Student: The target is a DUF7681 family protein from Enterobacter soli, possibly a single domain of it: MDRLKPNKKYNDEKHNLTARQKNSIARLREISRQFLGQLDKLGSDDADQFWLEIARTDIQTACNAACRAVENSDKTDE

The starting binder is this nanobody: QVQLVESGGGLVRTGGSLRLSCAASGSTSGIIFFKWYRQAPGLQREWIATIHIDKPNTYASSVEGRFTGSRENEETVYLYLNNLEPEDTAVYYCEVADKKTRALYWGQGTQVTVSS

In silico complex, binder last:
């Protein structure tokens, strides 16, 4: 539980994402949204609701993990 | 079979906070996740949060940072609602997926009303 002295690069990593990181996250979220939309269309049919809910959960988990990977990447602008 | 009871809803002012509870009973050993949904009058049900046993929780972008899910134990989860706005007014539902029955279960919901 040590207090680290603030460093602008490290604090920017936590509070301000780079433009590249923001764009990557936005694309990942858009892909996830489109996938969920297709699952919603299947849900209006006779598809198995249990497996659809598993699929929704899995894509949401995958998207979260991918976004975390982007957030935790190296932030060297150079 | 799993039975679910949501509780903790109520009337709160804008900016207020509530803690919702979801208690599962019956044959609960097959539960693989809890989910929170909400539904406002005239709107489609909206996914809010998923509370996993052994993975990080996930949240809809509309509530991320304001709502926090937590797991009390295998049968009980919470949803902490902070910085509530009138747009958060809805009936909040808990859902479980059970791998033993391969079925989804949900409760009757709990009403959250946010006044300005």
């Amino acid at each position: 539980m040590d207090r680290l002295k603030p460093n602008k690069k490290y604090n920017d990593e936590k509070h301000n994402l780079t433009a590249r990181q923001k764009n990557s996250i936005a694309r990942l979220r858009e892909i996830s949204r489109q996938f969920l939309g297709q699952l919603d269309k299947l849900g209006s049919d006779d598809a198995d609701q249990f497996w659809l809910e598993i699929a929704r959960t899995d894509i949401q988990t995958a998207c979260n993990a991918a976004c975390r990977a982007v957030e935790n990447s190296d932030k060297t602008d150079e | 079979q799993v039975q679910l009871v949501e509780s903790g809803g109520g009337l709160v002012r804008t900016g207020g906070s509530l803690r919702l509870s979801c208690a599962a009973s019956g044959s609960t050993s097959g539960i693989i996740f809890f989910k929170w949904y909400r539904q406002a009058p005239g709107l489609q049900r909206e996914w809010i949060a998923t509370i996993h046993i052994d993975k990080p929780n996930t949240y809809a972008s509309s509530v991320e940072g304001r709502f926090t899910g937590s797991r009390e134990n295998e049968e009980t989860v919470y949803l902490y609602l902070n910085n509530l706005e009138p747009e958060d007014t809805a009936v909040y539902y808990c859902e479980v997926a059970d791998k033993k029955t391969r079925a989804l279960y949900w409760g009757q919901g709990t009403q959250v009303t946010v006044s300005s």

How does it sit?

Tutor: It lies against a helical surface. Every structure and outcome here is computed, and none is measured. Numbering runs sequentially along each chain, without an antibody scheme.

The binder's F33, in CDR1, rests on target E53, I54 and T57, while K35 forms a salt bridge with E53 and a hydrogen bond to T57. In the framework, Y37 hydrogen-bonds to E53 and W47 lies against Q60. In CDR2, H52 hydrogen-bonds to target T61 and T58 meets N64. CDR3 places E95 against target E53, R102 against F50 and W51, and L104 against Q49, F50 and E53. This design is the current lead.

Student: Tell me if F33→L + T58→Y compromises binding.

Tutor: Yes, predicted binding is compromised. Leucine shrinks the side chain covering target E53, I54 and T57, while tyrosine adds bulk beside N64. No reliable pose emerges, and this trial cannot separate the two effects.

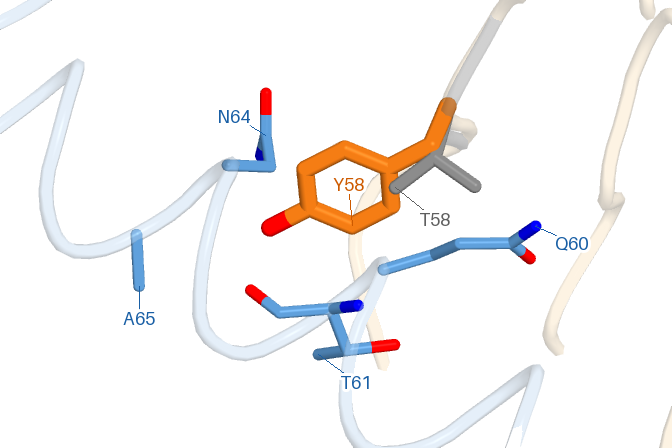
T58→Y overlaid on the earlier pose near target Q60, T61, N64 and A65, with the old side chain gray, the new one orange and target residues blue. Dashes in these pictures mark polar contacts in a single prediction; only those that persist from model to model count as bonds in the text.

Student: My colleague thinks D98→E binds more poorly than the current lead. Is that true?

Tutor: No, predicted binding is comparable. Either acid in CDR3 only grazes target F50. Binder I32 gains contact with F50 and K35 a hydrogen bond to Q60, without a net benefit, so the substitution is not kept.

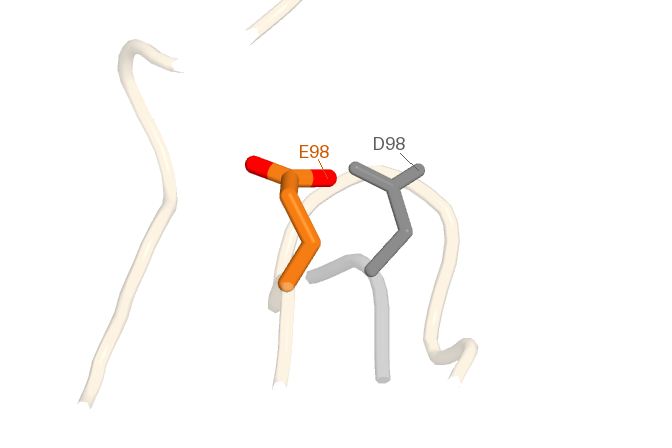
D98→E, with no target residue close enough to draw.

Student: Is F33→L + K35→T expected to increase affinity?

Tutor: No, a decrease is expected, and the pose becomes uncertain. Besides losing the ring at 33, the binder loses the positive charge that pairs with target E53. Either could matter.

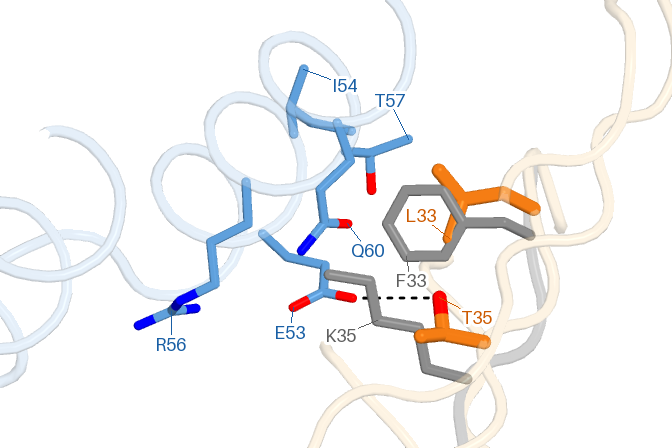
F33→L + K35→T, with target E53, I54, R56, T57 and Q60.

Student: Does K99→R cost us anything?

Tutor: No, modelled binding holds. This CDR3 position stays positive and still just brushes target F50. The pose shifts and binder I32 meets F50, but the current lead stands.

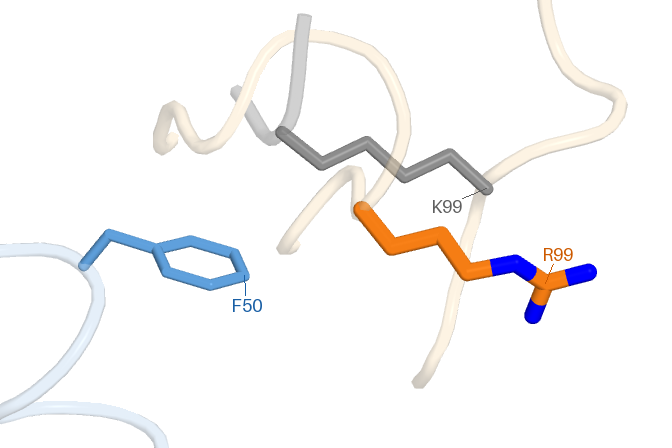
K99→R, with target F50.

Student: What would you anticipate from A97→E + L104→F?

Tutor: A large predicted decline, with no dependable pose. The binder's small A97 sits at the edge of target F50, and L104 fits against Q49, F50 and E53. Both CDR3 side chains grow, and one brings negative charge toward a patch that already holds an acid.

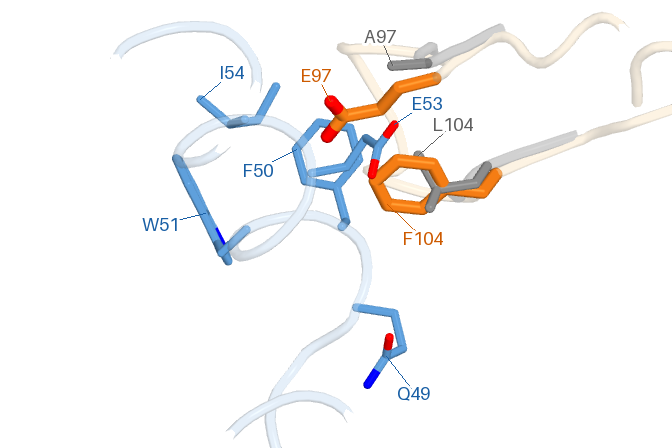
A97→E + L104→F overlaid on the earlier pose, with target Q49, F50, W51, E53 and I54.

Student: Were the binder to carry L104→F alone, how would it fare?

Tutor: It is predicted to fare worse, again without a settled pose. A rigid ring probably fits less well than leucine against target Q49, F50 and E53. The drop is smaller than in the previous trial, suggesting that A97→E adds harm of its own.

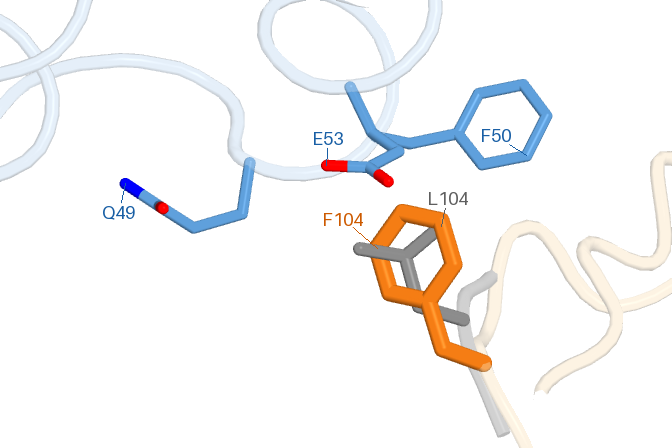
L104→F, with target Q49, F50 and E53.

Student: Tell me whether F33→L by itself compromises binding.

Tutor: It does in the prediction, and no clear pose remains. Leucine is still hydrophobic, so the flat, broad ring seems to be what suits target E53, I54 and T57. This substitution could account for the declines in both earlier pairs containing it.

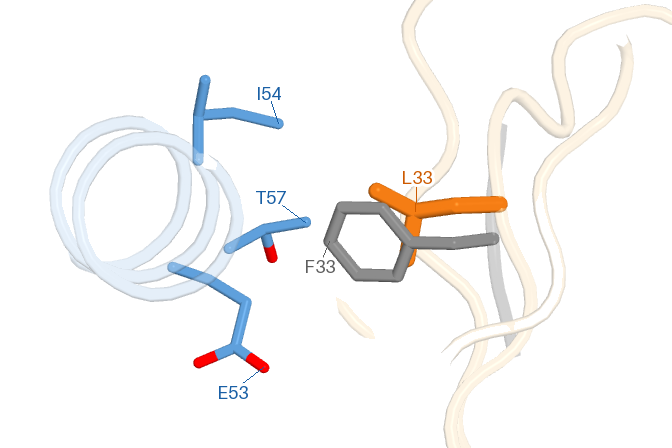
F33→L, with target E53, I54 and T57.

Student: Is my colleague right that F33→R + R102→G binds more poorly?

Tutor: The prediction agrees with your colleague. A flexible, charged chain replaces the ring next to target I54, and glycine removes the side chain covering F50 and W51. The binder cannot be placed reliably, and the blame cannot be divided.

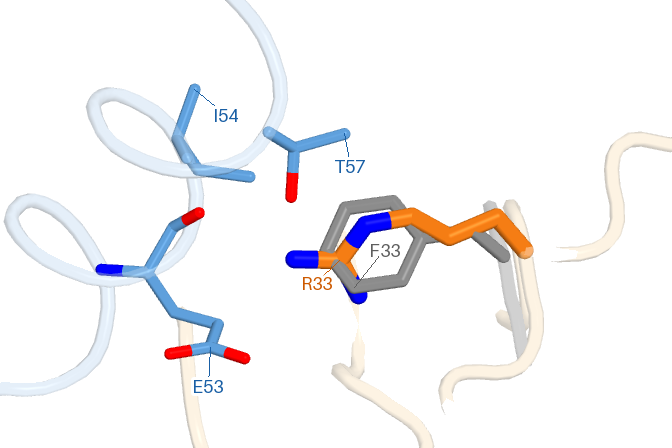
F33→R overlaid on the earlier pose, with target E53, I54 and T57.

Student: Should we expect higher affinity from K35→E + D98→L?

Tutor: No, lower affinity is expected, with the pose unresolved. Reversing the charge at binder position 35 would turn a salt bridge with target E53 into repulsion. That is the likelier cause, since D98 hardly reaches F50, but it is not isolated.

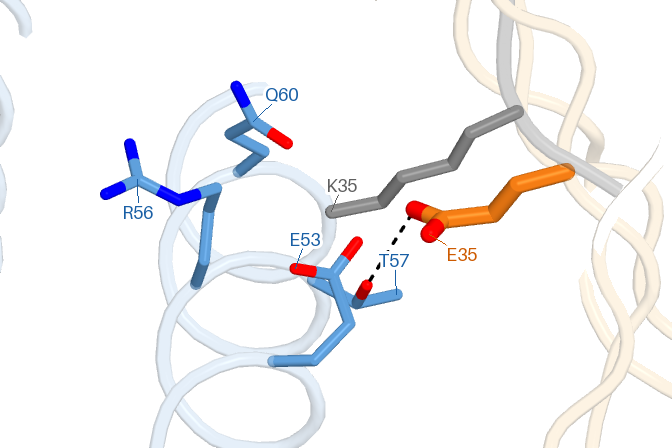
K35→E, with target E53, R56, T57 and Q60.

Student: Does F33→L + L104→R cost any binding?

Tutor: Yes, computed binding drops and no convincing pose forms. Arginine might pair with target E53, but it also replaces leucine's snug contact with F50. All we learn is that it does not rescue F33→L.

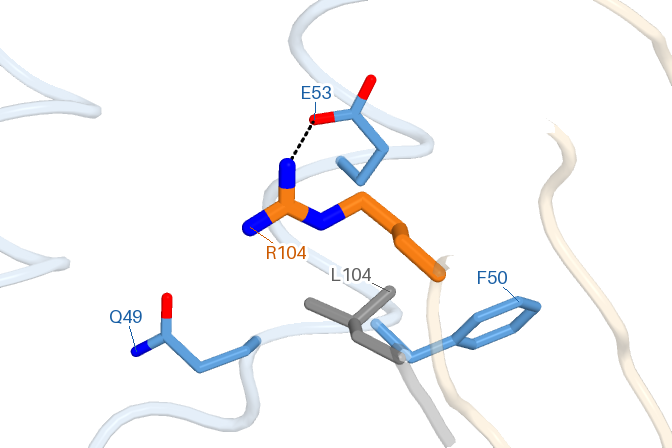
L104→R, with target Q49, F50 and E53.

Student: What outcome do you anticipate for F33→H + A97→W?

Tutor: A steep predicted decline, with no trustworthy pose. Histidine offers a smaller, more polar ring to target I54 and T57, while tryptophan may crowd the space beside F50. Both could contribute.

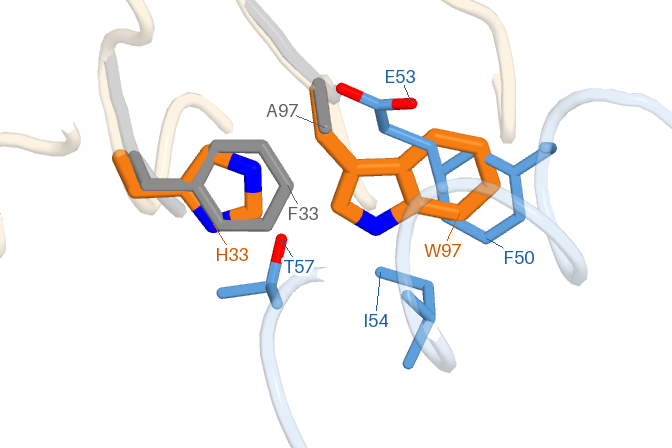
F33→H + A97→W overlaid on the earlier pose, with target F50, E53, I54 and T57.

Student: How would the binder fare with E95→L?

Tutor: Better, by prediction. The binder's glutamate presses against target E53, putting two negative charges together. Leucine keeps the contact without the charge, and the pose shifts. Relief of that repulsion is the likely explanation. This becomes the current lead.

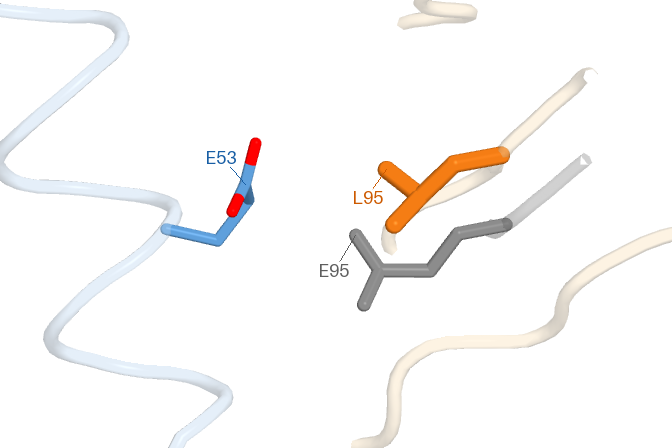
E95→L, with target E53.

Student: Tell me if adding A97→L + L104→S compromises binding.

Tutor: No, predicted binding is intact. Binder A97 now rests on target F50, and leucine extends that contact to E53 and I54. Serine gives up Q49 and F50 and scarcely reaches E53. Elsewhere, binder T58 gains target T61 and binder E64 forms a salt bridge with R68, but F33 leaves I54, K35 packs less against E53, and Y37 loses its hydrogen bond. Gains and losses seem to cancel, and neither substitution is kept.

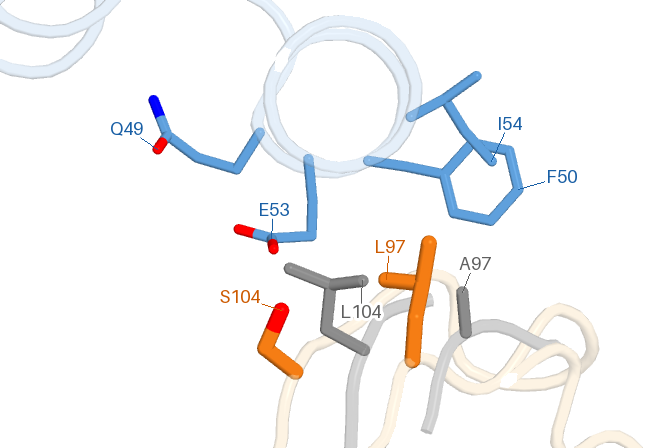
A97→L + L104→S, with target Q49, F50, E53 and I54.

Student: My colleague suspects A97→P + A103→R binds more poorly. Your opinion?

Tutor: It is predicted to bind more strongly. Proline keeps the contact with target F50, while position 103 only skims F50 with either side chain. The pose shifts, and binder F33 and K35 lose packing against E53 and T57, respectively. These contacts don't explain the gain. Proline may stiffen CDR3, or arginine may suit the nearby acid, but neither is tested alone. Both join the current lead.

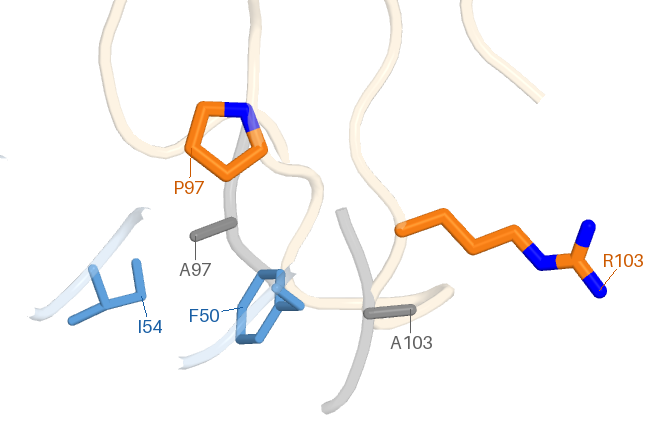
A97→P + A103→R, with target F50 and I54.

Student: Is Y59→F + R102→W expected to raise affinity?

Tutor: No, it is expected to fall. Binder position 59, in CDR2, has no stable target contact either way. Tryptophan meets target F50 and W51 as arginine does, though the pose shifts. The contacts leave the decline unexplained, and the current lead stands.

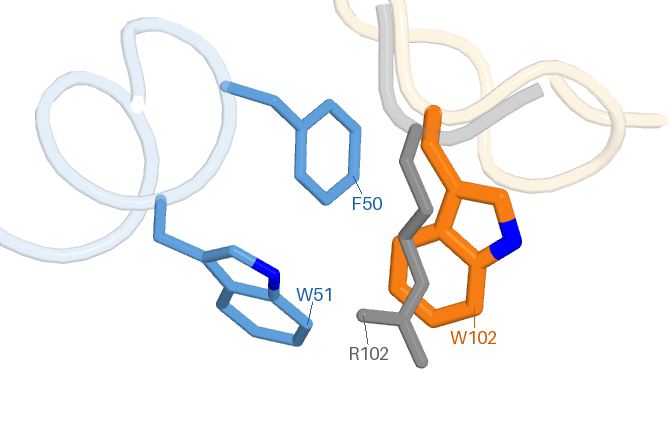
R102→W, with target F50 and W51.

Student: Does H52→F + T58→V cost us anything?

Tutor: No, it gains predicted binding. In the current lead, H52 only grazes target T57 and T61, whereas phenylalanine settles against T57. Valine swaps threonine's hydroxyl for a methyl, keeping target N64 and adding T61. Nonpolar side chains plausibly suit the methyl groups of these target threonines. The pair shares the credit and enters the current lead.

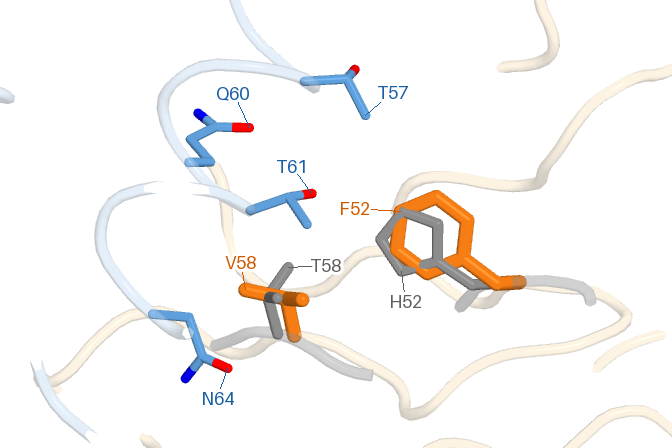
H52→F + T58→V, with target T57, Q60, T61 and N64.

Student: What would you anticipate from N57→T in the binder?

Tutor: Essentially no predicted change. Neither side chain at this CDR2 position holds a contact with the target, so little effect is unsurprising. It is not kept.

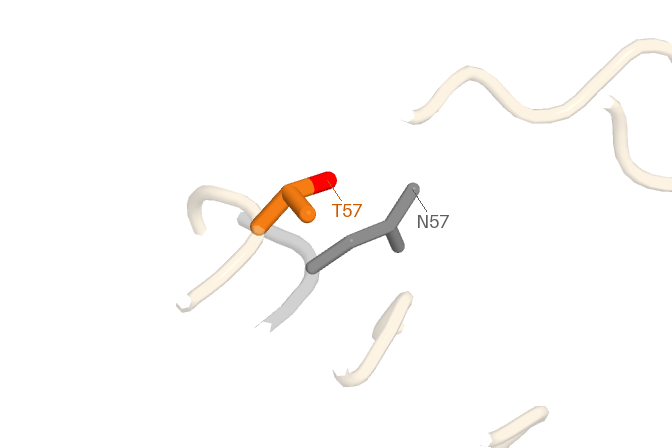
N57→T, with no target residue near enough to draw.

Student: How would K99→M + R102→K fare?

Tutor: On par with the current lead, as modelled. Methionine lies against target F50 more fully than lysine does. Binder R102 now touches just F50, and lysine there also reaches W51. The extra contact brings no evident gain, so the pair is left out.

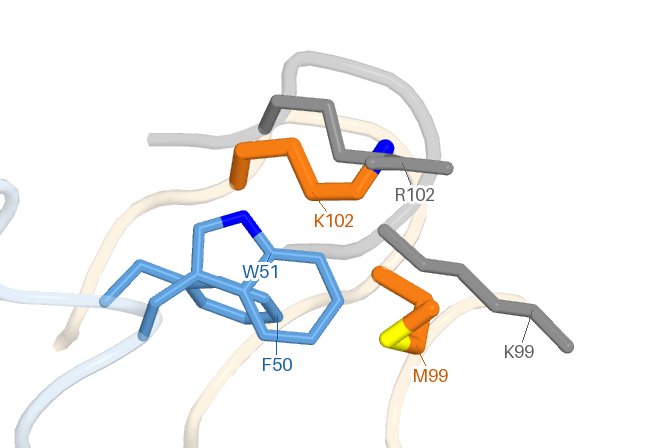
K99→M + R102→K, with target F50 and W51.

Student: Tell me if R102→K alone compromises binding.

Tutor: No, predicted binding is unchanged. Both long, positive side chains lie against target F50, apparently equally well. The current lead keeps arginine.

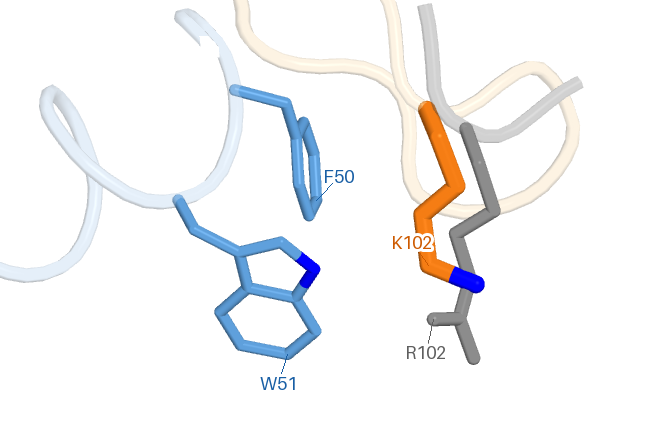
R102→K, with target F50 and W51.

Student: Which design is best overall?

Tutor: The one carrying H52→F + T58→V + E95→L + A97→P + A103→R. It is predicted to bind far better than the start, with moderate confidence in the interface: QVQLVESGGGLVRTGGSLRLSCAASGSTSGIIFFKWYRQAPGLQREWIATIFIDKPNVYASSVEGRFTGSRENEETVYLYLNNLEPEDTAVYYCLVPDKKTRRLYWGQGTQVTVSS

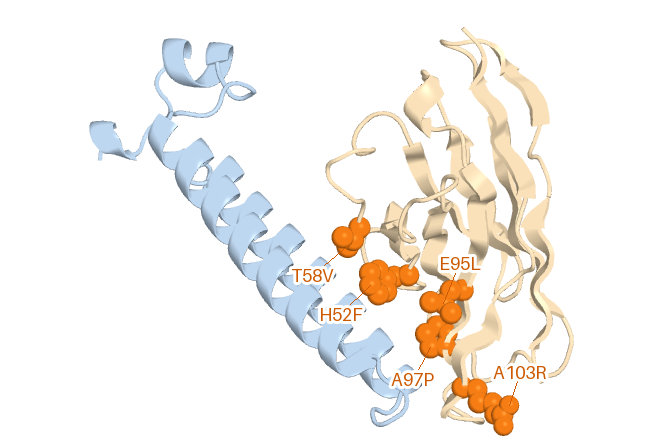
The whole final complex, with the target pale blue, the binder pale orange and the side chains that differ from the start as orange spheres.

Student: What does this target want from a binder?

Tutor: Around target E53, the predictions favor a positive partner and no competing acid. Binder K35 supplies the salt bridge and also hydrogen-bonds to T57 and Q60, Y37 hydrogen-bonds to E53, and L95 packs against it uncharged.

Along the helix, they favor well-fitted nonpolar side chains: F33 on target I54 and T57, W47 on Q60, and, judged as a pair, F52 on T57 with V58 on T61 and N64. Further along, binder E64 pairs with target R68.

Target F50 is covered by binder I32, P97, L104 and a long positive residue at 102. P97 is favored together with R103, and L104 gives way to serine without loss when leucine occupies 97.

The clearest things to avoid are leucine at binder position 33, phenylalanine at 104 and glutamate at 95. On weaker evidence, from paired substitutions, the predictions also disfavor other replacements of F33, loss of K35, glutamate or tryptophan at 97, and tryptophan at 102.